# Mutations in an antibody Fv against an HTH arsR-type protein

The target is an HTH arsR-type domain-containing protein from Nitrososphaerota.

Target sequence: MEELSETVSAQDLLLKLIEREPGIRYRELLRSTGFANGVLTYHLSALERASVIRVDRQQARITRYYPVNVPESESQVLGYIRHEPIREIVSFVLSQDMCTFAEIVEHTGKAPSTISAHLKRLKDAGILSVRYGEYQLYSLANKELIADVLSKYRQTFADKVVDNYVEMLDEL

Starting Fv, with heavy and light chains each numbered sequentially: VH: EVQLVESGGGLVQPGGSLRLSCAASGFTISDYEMHWVRQAPGKGLEWVAYIDEYDGSTSYADSVKGRFTISADTSKNTAYLQMNSLRAEDTAVYYCARDIGLDNTPGGMAYWGQGTLVTVSS VL: DIQMTQSPSSLSASVGDRVTITCRASQSVYSFLAWYQQKPGKAPKLLIYSASTLQSGVPSRFSGSGSGTDFTLTISSLQPEDFATYYCQQNYNYKYTFGQGTKVEIK

All structures and binding effects here are model predictions, so experiments might show something different.

## The CDR3 loops and their neighbours

Trial 1 mutates heavy Asn104 to Ile and light Tyr92 to Arg, which raises predicted affinity over the starting design. Heavy Ile104 keeps the backbone hydrogen bond to target Asn37 and packs against that residue, whereas the asparagine lay against target Tyr26. Light position 92 exchanges packing on target Arg31 for a backbone hydrogen bond to it. These contacts do not clearly explain the gain. The variant becomes the incumbent, the design on which further mutations are made.

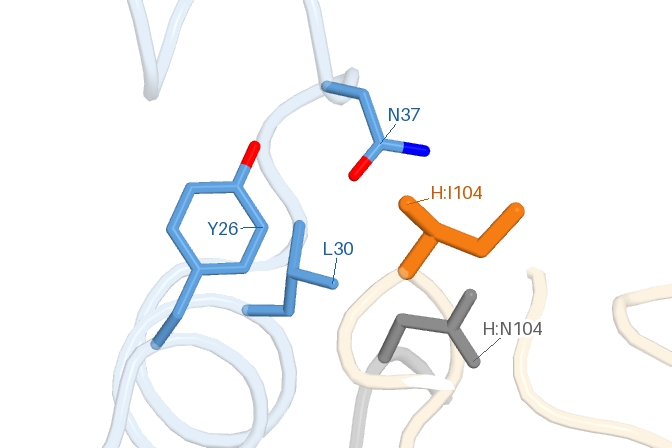
Heavy Asn104 to Ile, with the old side chain in gray, the new one in orange, and target Tyr26, Leu30 and Asn37 in blue. Here and below, any dashes link polar atoms that lie close in one sampled model; the text follows the consensus of the predictions, so the two can differ.

Once heavy Asp55 to Thr and heavy Ser57 to Asp are introduced in trial 2, the Fv is predicted to bind far more tightly. Both positions still touch target His83, but the hydrogen bond to it moves with the carboxylate from position 55 to 57. The pose shifts: heavy Asp52 gains a salt bridge to target Arg61, heavy Tyr54 reaches target Ile62, and heavy Asp99 loses its bridge to target Arg27. The benefit may come from this reseating as a whole. Both mutations are carried forward.

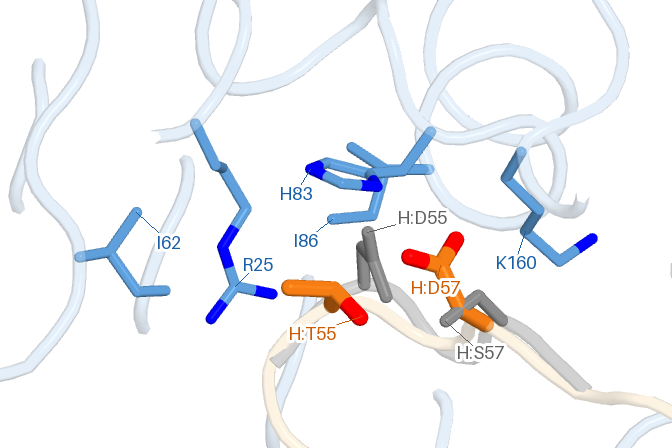
Heavy Asp55 to Thr and Ser57 to Asp near target Ile62, His83 and Ile86, with the old binder laid onto the new pose.

Following heavy Leu102 to Ser and light Phe32 to Leu in trial 3, the complex shows improved binding in the model. Heavy position 102 bonds to target Arg27 through its backbone before and after, so the leucine side chain appears dispensable. Light Leu32 keeps the phenylalanine's contact with target Arg31 but not with target Leu30, and heavy Ile104 picks up packing on target Asn37. Neither mutation can be credited alone, and both join the incumbent.

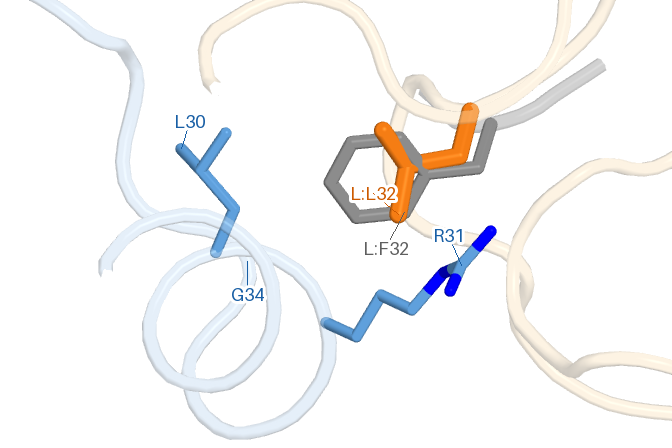
Light Phe32 to Leu beside target Leu30, Arg31 and Gly34.

Carrying heavy Ser102 to Asn and heavy Thr105 to Ser, the modelled complex of trial 4 appears less stable than the incumbent. Heavy Asn102 loses the backbone hydrogen bond to target Arg27, and heavy Ser105 gives up the threonine's faint contact with the same arginine. Heavy Asp103 also stops packing on target Arg61, suggesting that the loop sits less snugly. Neither mutation is kept.

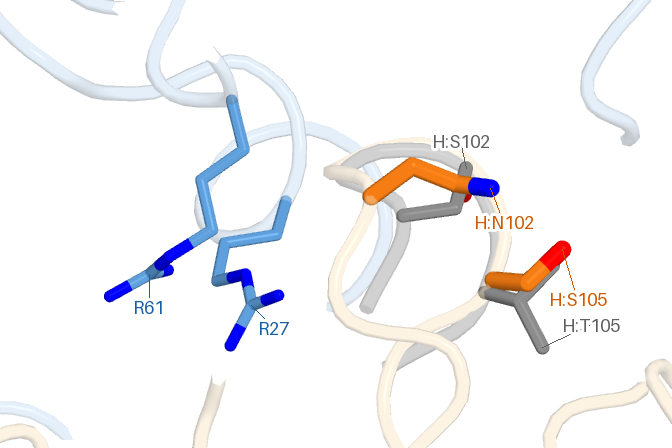
Heavy Ser102 to Asn and Thr105 to Ser with target Arg27 and Arg61.

## The CDR1 loops and adjoining heavy-chain contacts

Trial 5 sets heavy Thr55 to Ser and light Tyr30 to Val against the incumbent, and predicted binding is far inferior. Heavy Ser55 still rests on target His83. Light Tyr30, however, spans target Thr33, Gly34 and Leu169, and the shorter valine reaches only Gly34. That smaller footprint may contribute, as may the lost salt bridge between heavy Asp52 and target Arg25. The incumbent stands.

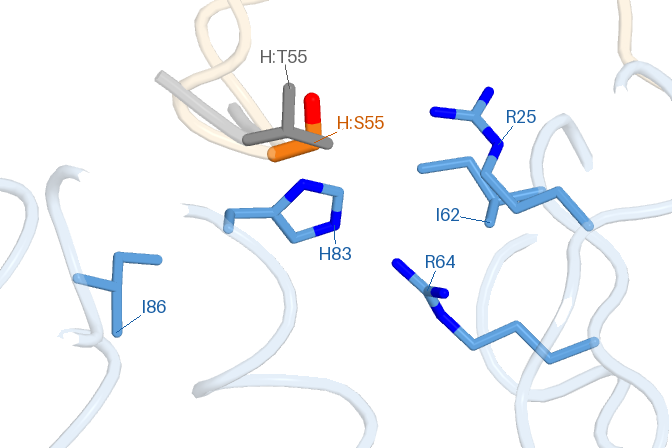
Heavy Thr55 to Ser among target Arg25, Ile62, His83 and Ile86.

In trial 6, heavy Asp31 to Ser and heavy Tyr54 to Asp sharply lower predicted affinity. The tyrosine hydrogen-bonds to target Gln59 and lies against target Gln59, Ile62 and Arg121. Aspartate instead forms a salt bridge to target Arg64 in a shifted pose, while heavy position 31 loses its backbone bond to target Arg61. New charge pairing apparently cannot replace these contacts, and the mutations are dropped.

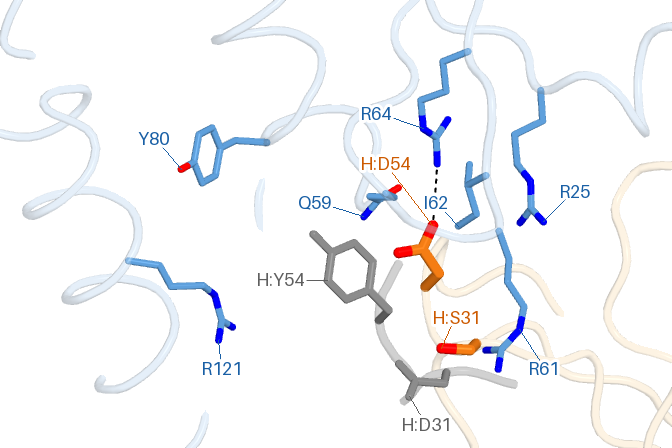
Heavy Tyr54 to Asp and Asp31 to Ser with target Gln59, Arg61, Ile62, Arg64 and Arg121.

Once trial 7 introduces heavy Ser30 to Val and heavy Asp103 to Asn, the Fv is expected to bind much more loosely. Heavy Asp103 forms salt bridges with target Arg25 and Arg27. Asparagine, similar in shape but neutral, forfeits them while keeping the hydrogen bond to the backbone of target Thr63. Heavy Val30 lacks the serine's backbone bond to target Arg61, so the missing charge is a plausible cause but not the only one. The incumbent is retained.

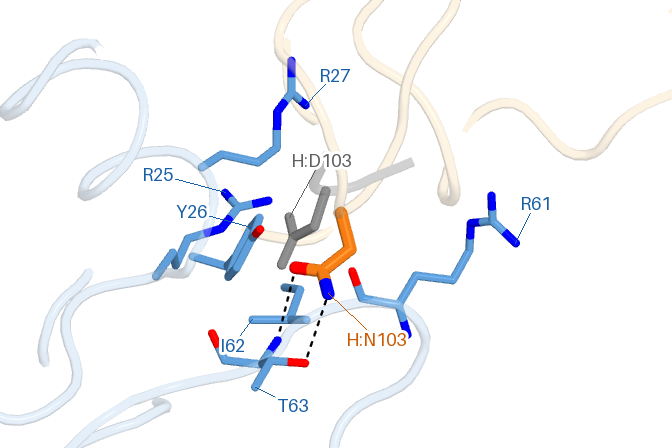
Heavy Asp103 to Asn among target Arg25, Arg27, Arg61 and Thr63.

## Heavy CDR3 and the target arginines

Following heavy Tyr54 to Gly and heavy Asp103 to Glu in trial 8, computed binding is severely impaired. Glycine has no side chain to cover target Gln59 and Ile62, and only grazes target Arg121. Glutamate preserves the salt bridges to target Arg25 and Arg27, but the longer side chain no longer bonds to the backbone of target Thr63. Conserving charge is not enough for this pair, although the missing ring could account for much of the loss. The variant is set aside.

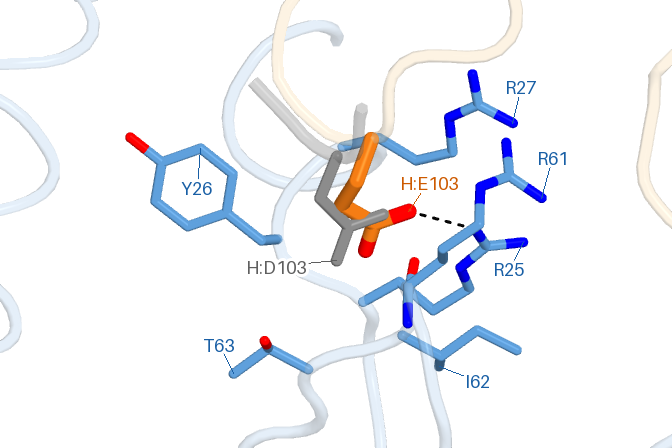
Heavy Asp103 to Glu with target Arg25, Tyr26, Arg27 and Thr63.

With heavy Pro106 to Gly and light Tyr94 to Asp, the predicted complex of trial 9 appears about as stable as the incumbent. The proline's packing on target Arg31 disappears, as do the tyrosine's hydrogen bonds to target Glu28 and Arg31 and its contact with target Val162. Light Asp94 forms a salt bridge to target Arg31, which may offset those losses. With no clear gain, the incumbent stays.

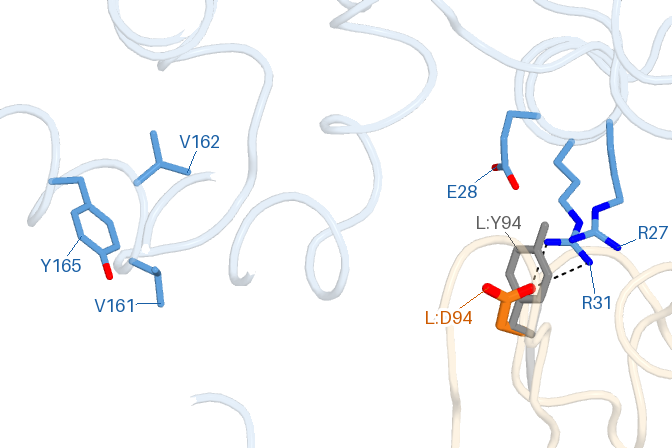
Light Tyr94 to Asp near target Glu28, Arg31 and Val162.

Trial 10 compares heavy Ser30 to Gln and heavy Gly107 to Asp with the incumbent, and finds predicted binding much weaker. Heavy Gln30 trades a backbone bond to target Arg61 for a hydrogen bond to target Arg121, which loses its salt bridge with heavy Glu53. Heavy Asp107 pairs with target Arg27 and Arg31, where glycine made almost no contact. Competition for the arginine at target position 121, or strain from replacing a loop glycine, might outweigh the new bridges. Neither mutation is adopted.

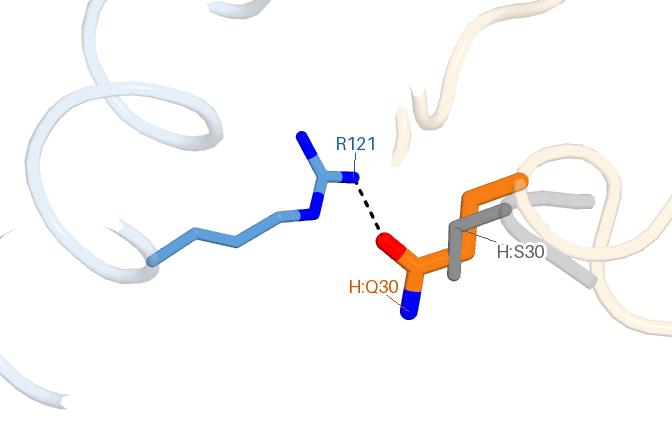
Heavy Ser30 to Gln beside target Arg121.

Trial 11 combines heavy Gly56 to Ile with heavy Asp103 to Ser, which greatly lowers computed affinity. Isoleucine packs on target His83, Pro85, Ile86 and His118, a surface that glycine scarcely reaches. Serine contacts target Arg61 but cannot reproduce the aspartate's salt bridges to target Arg25 and Arg27, and heavy Asp52 also disengages from target Arg25. The added packing seems not to compensate for the lost charge pairing, and the incumbent is unchanged.

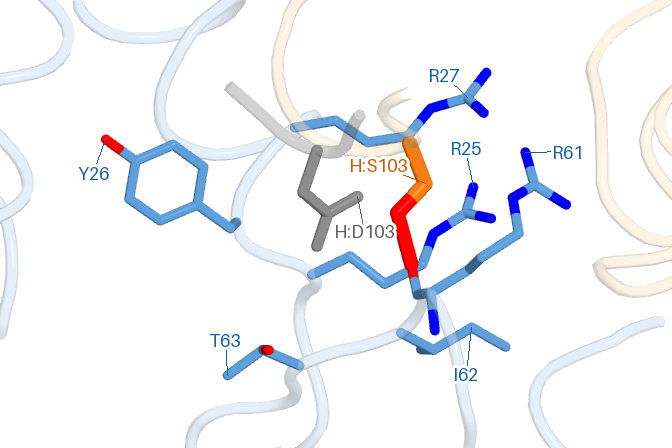
Heavy Asp103 to Ser among target Arg25, Arg27, Arg61 and Thr63.

Once heavy Asp103 to Tyr and light Tyr94 to Gln are made in trial 12, the Fv is predicted to bind far more loosely. The pair removes the carboxylate that engages target Arg25 and Arg27, along with the ring that lies on target Glu28, Arg31 and Val162. The variant cannot be placed reliably on the target, so its new contacts are unknown. It is not carried forward.

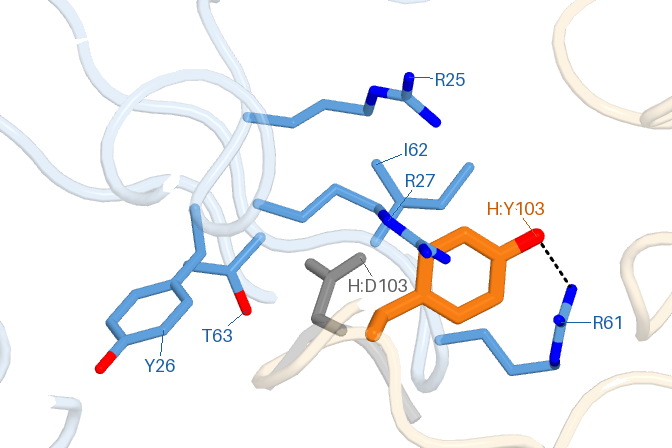
Heavy Asp103 to Tyr, shown with target Arg25, Tyr26, Arg27 and Arg61.

## Heavy CDR2 and the surface around target Arg121

Following heavy Glu53 to Arg and light Arg92 to Leu in trial 13, the complex shows greatly impaired binding in the model. In the incumbent, heavy Glu53 forms a salt bridge with target Arg121, and light Arg92 hydrogen-bonds with target Arg31. Reversing the charge at heavy position 53 could create repulsion, but the variant's pose is too uncertain to confirm this. Both mutations are discarded.

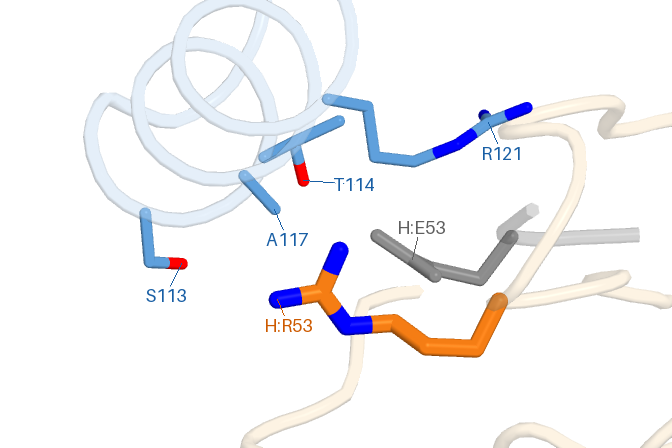
Heavy Glu53 to Arg, shown with target Ser113, Thr114, Ala117 and Arg121.

Carrying heavy Tyr54 to Val and heavy Ile104 to Asn, the modelled complex of trial 14 appears far less stable than the incumbent. Valine still touches target Ile62 but loses target Gln59 and Arg121. The restored asparagine makes the same kinds of contact with target Tyr26 and Asn37 as isoleucine does. The contacts point to the missing tyrosine, though the reversion also undoes part of trial 1. The incumbent holds.

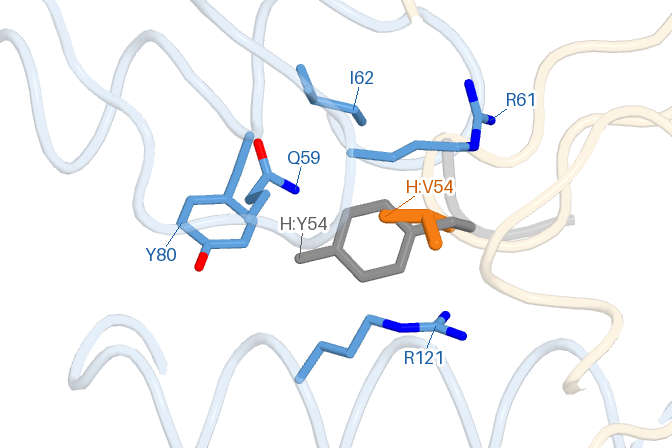
Heavy Tyr54 to Val near target Gln59, Ile62 and Arg121.

In trial 15, heavy Glu53 to Lys and heavy Asp99 to Glu are set against the incumbent, and computed binding is far inferior. Lysine loses the salt bridge to target Arg121 and merely brushes target Glu84. Heavy Glu99 forms a bridge to target Arg27, which the shorter aspartate hardly reaches. The pose shifts, however, and heavy Asp52 parts from target Arg25 and Arg61, so the charge reversal may unsettle the wider loop. The pair is rejected.

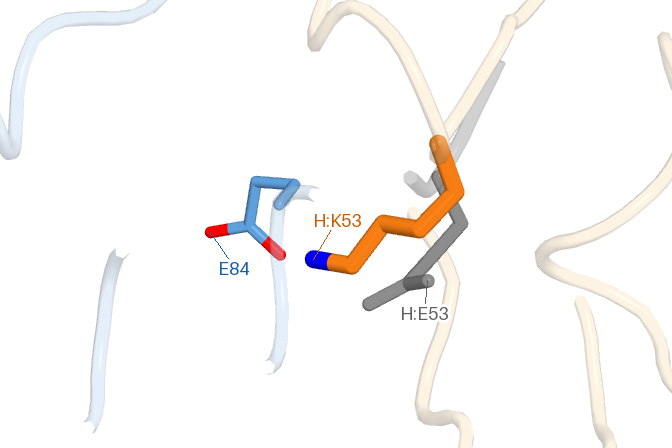
Heavy Glu53 to Lys near target Glu84, with the old binder laid onto the new pose.

Trial 16 mutates heavy Glu53 to Gln and heavy Tyr54 to Gln, which lowers predicted affinity. Heavy Gln53 holds target Arg121 by a backbone hydrogen bond in place of the salt bridge, and heavy Gln54 retains only the packing on target Ile62. The penalty is smaller than in trials 13 and 15, consistent with a neutral residue at position 53 costing less than a positive one, although the partner mutations differ. The incumbent remains.

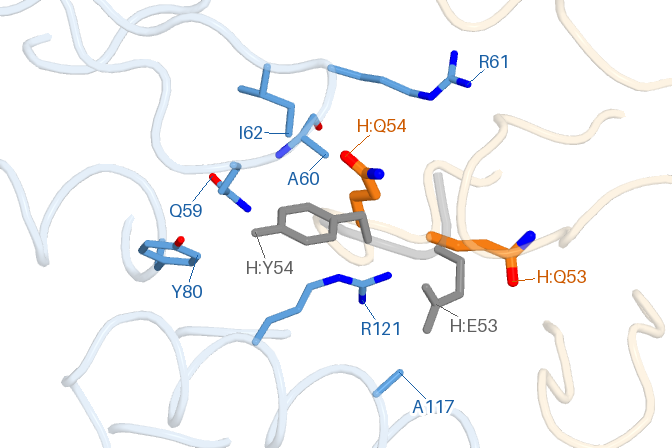
Heavy Tyr54 to Gln and Glu53 to Gln with target Gln59, Ile62 and Arg121.

Once trial 17 introduces heavy Asp52 to Tyr and light Tyr30 to Phe, the Fv is expected to bind much more loosely. Heavy Tyr52 leans on target Ile62 but has no charge to pair with target Arg25 and Arg61, and the neighbouring heavy Glu53 loses its bridge to target Arg121. Light Phe30, lacking the hydroxyl, keeps target Thr33 and Gly34 but not Leu169. The broken salt bridges look like the larger cost, though neither mutation is tested alone. Neither is kept.

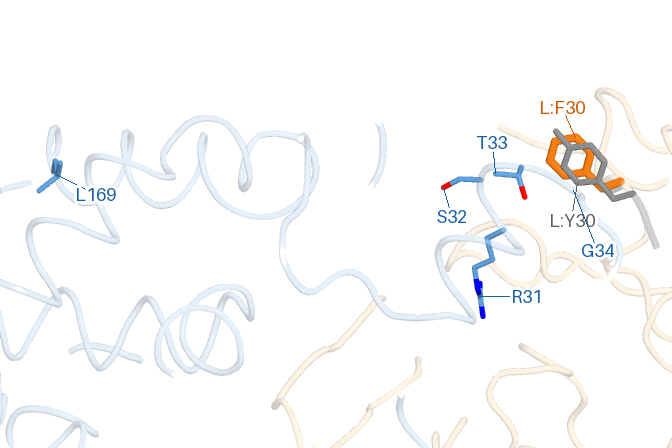
Light Tyr30 to Phe beside target Thr33, Gly34 and Leu169.

## The whole interface

The best design is the incumbent from trial 3, which is predicted to bind far better than the starting Fv. Its heavy chain carries Asp55 to Thr, Ser57 to Asp, Leu102 to Ser and Asn104 to Ile, and its light chain carries Phe32 to Leu and Tyr92 to Arg.

Final sequence: VH: EVQLVESGGGLVQPGGSLRLSCAASGFTISDYEMHWVRQAPGKGLEWVAYIDEYTGDTSYADSVKGRFTISADTSKNTAYLQMNSLRAEDTAVYYCARDIGSDITPGGMAYWGQGTLVTVSS VL: DIQMTQSPSSLSASVGDRVTITCRASQSVYSLLAWYQQKPGKAPKLLIYSASTLQSGVPSRFSGSGSGTDFTLTISSLQPEDFATYYCQQNRNYKYTFGQGTKVEIK

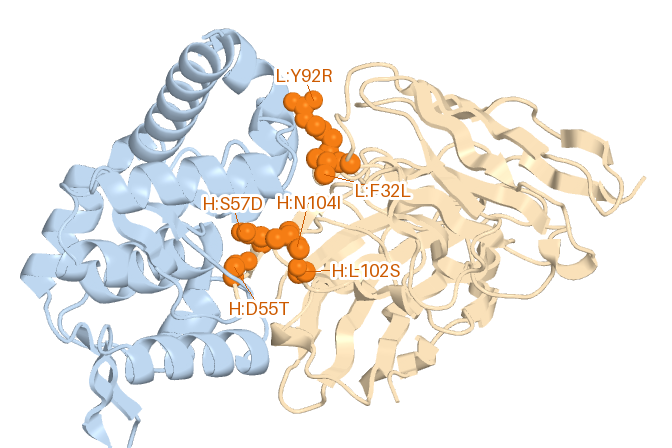
The final complex, with the target in pale blue, the binder in pale orange, and side chains that differ from the start as orange spheres.

The predictions favor acidic side chains precisely placed against the target's arginines: heavy Asp103 with Arg25 and Arg27, heavy Asp52 with Arg25 and Arg61, and heavy Glu53 with Arg121. They also favor tyrosine at heavy 54, across target Gln59, Ile62 and Arg121, and at light 30, across target Thr33, Gly34 and Leu169. Every variant altering one of these positions fares worse, though always alongside a second mutation.

The largest predicted gain comes from heavy Thr55 and Asp57 together at target His83. Heavy Ile104 with light Arg92, and heavy Ser102 with light Leu32, are also favored. The contacts around target Arg31 allow some exchange, since light Asp94 with heavy Gly106 is tolerated.

The predictions argue against positive charge at heavy 53, loss of the aspartates at heavy 52 and 103, and smaller side chains at heavy 54 or light 30. They also disfavor changes that disturb the backbone hydrogen bonds of heavy Ser30 and Ser102. On this target, a new salt bridge or hydrophobic patch is unlikely to help if it costs these established contacts.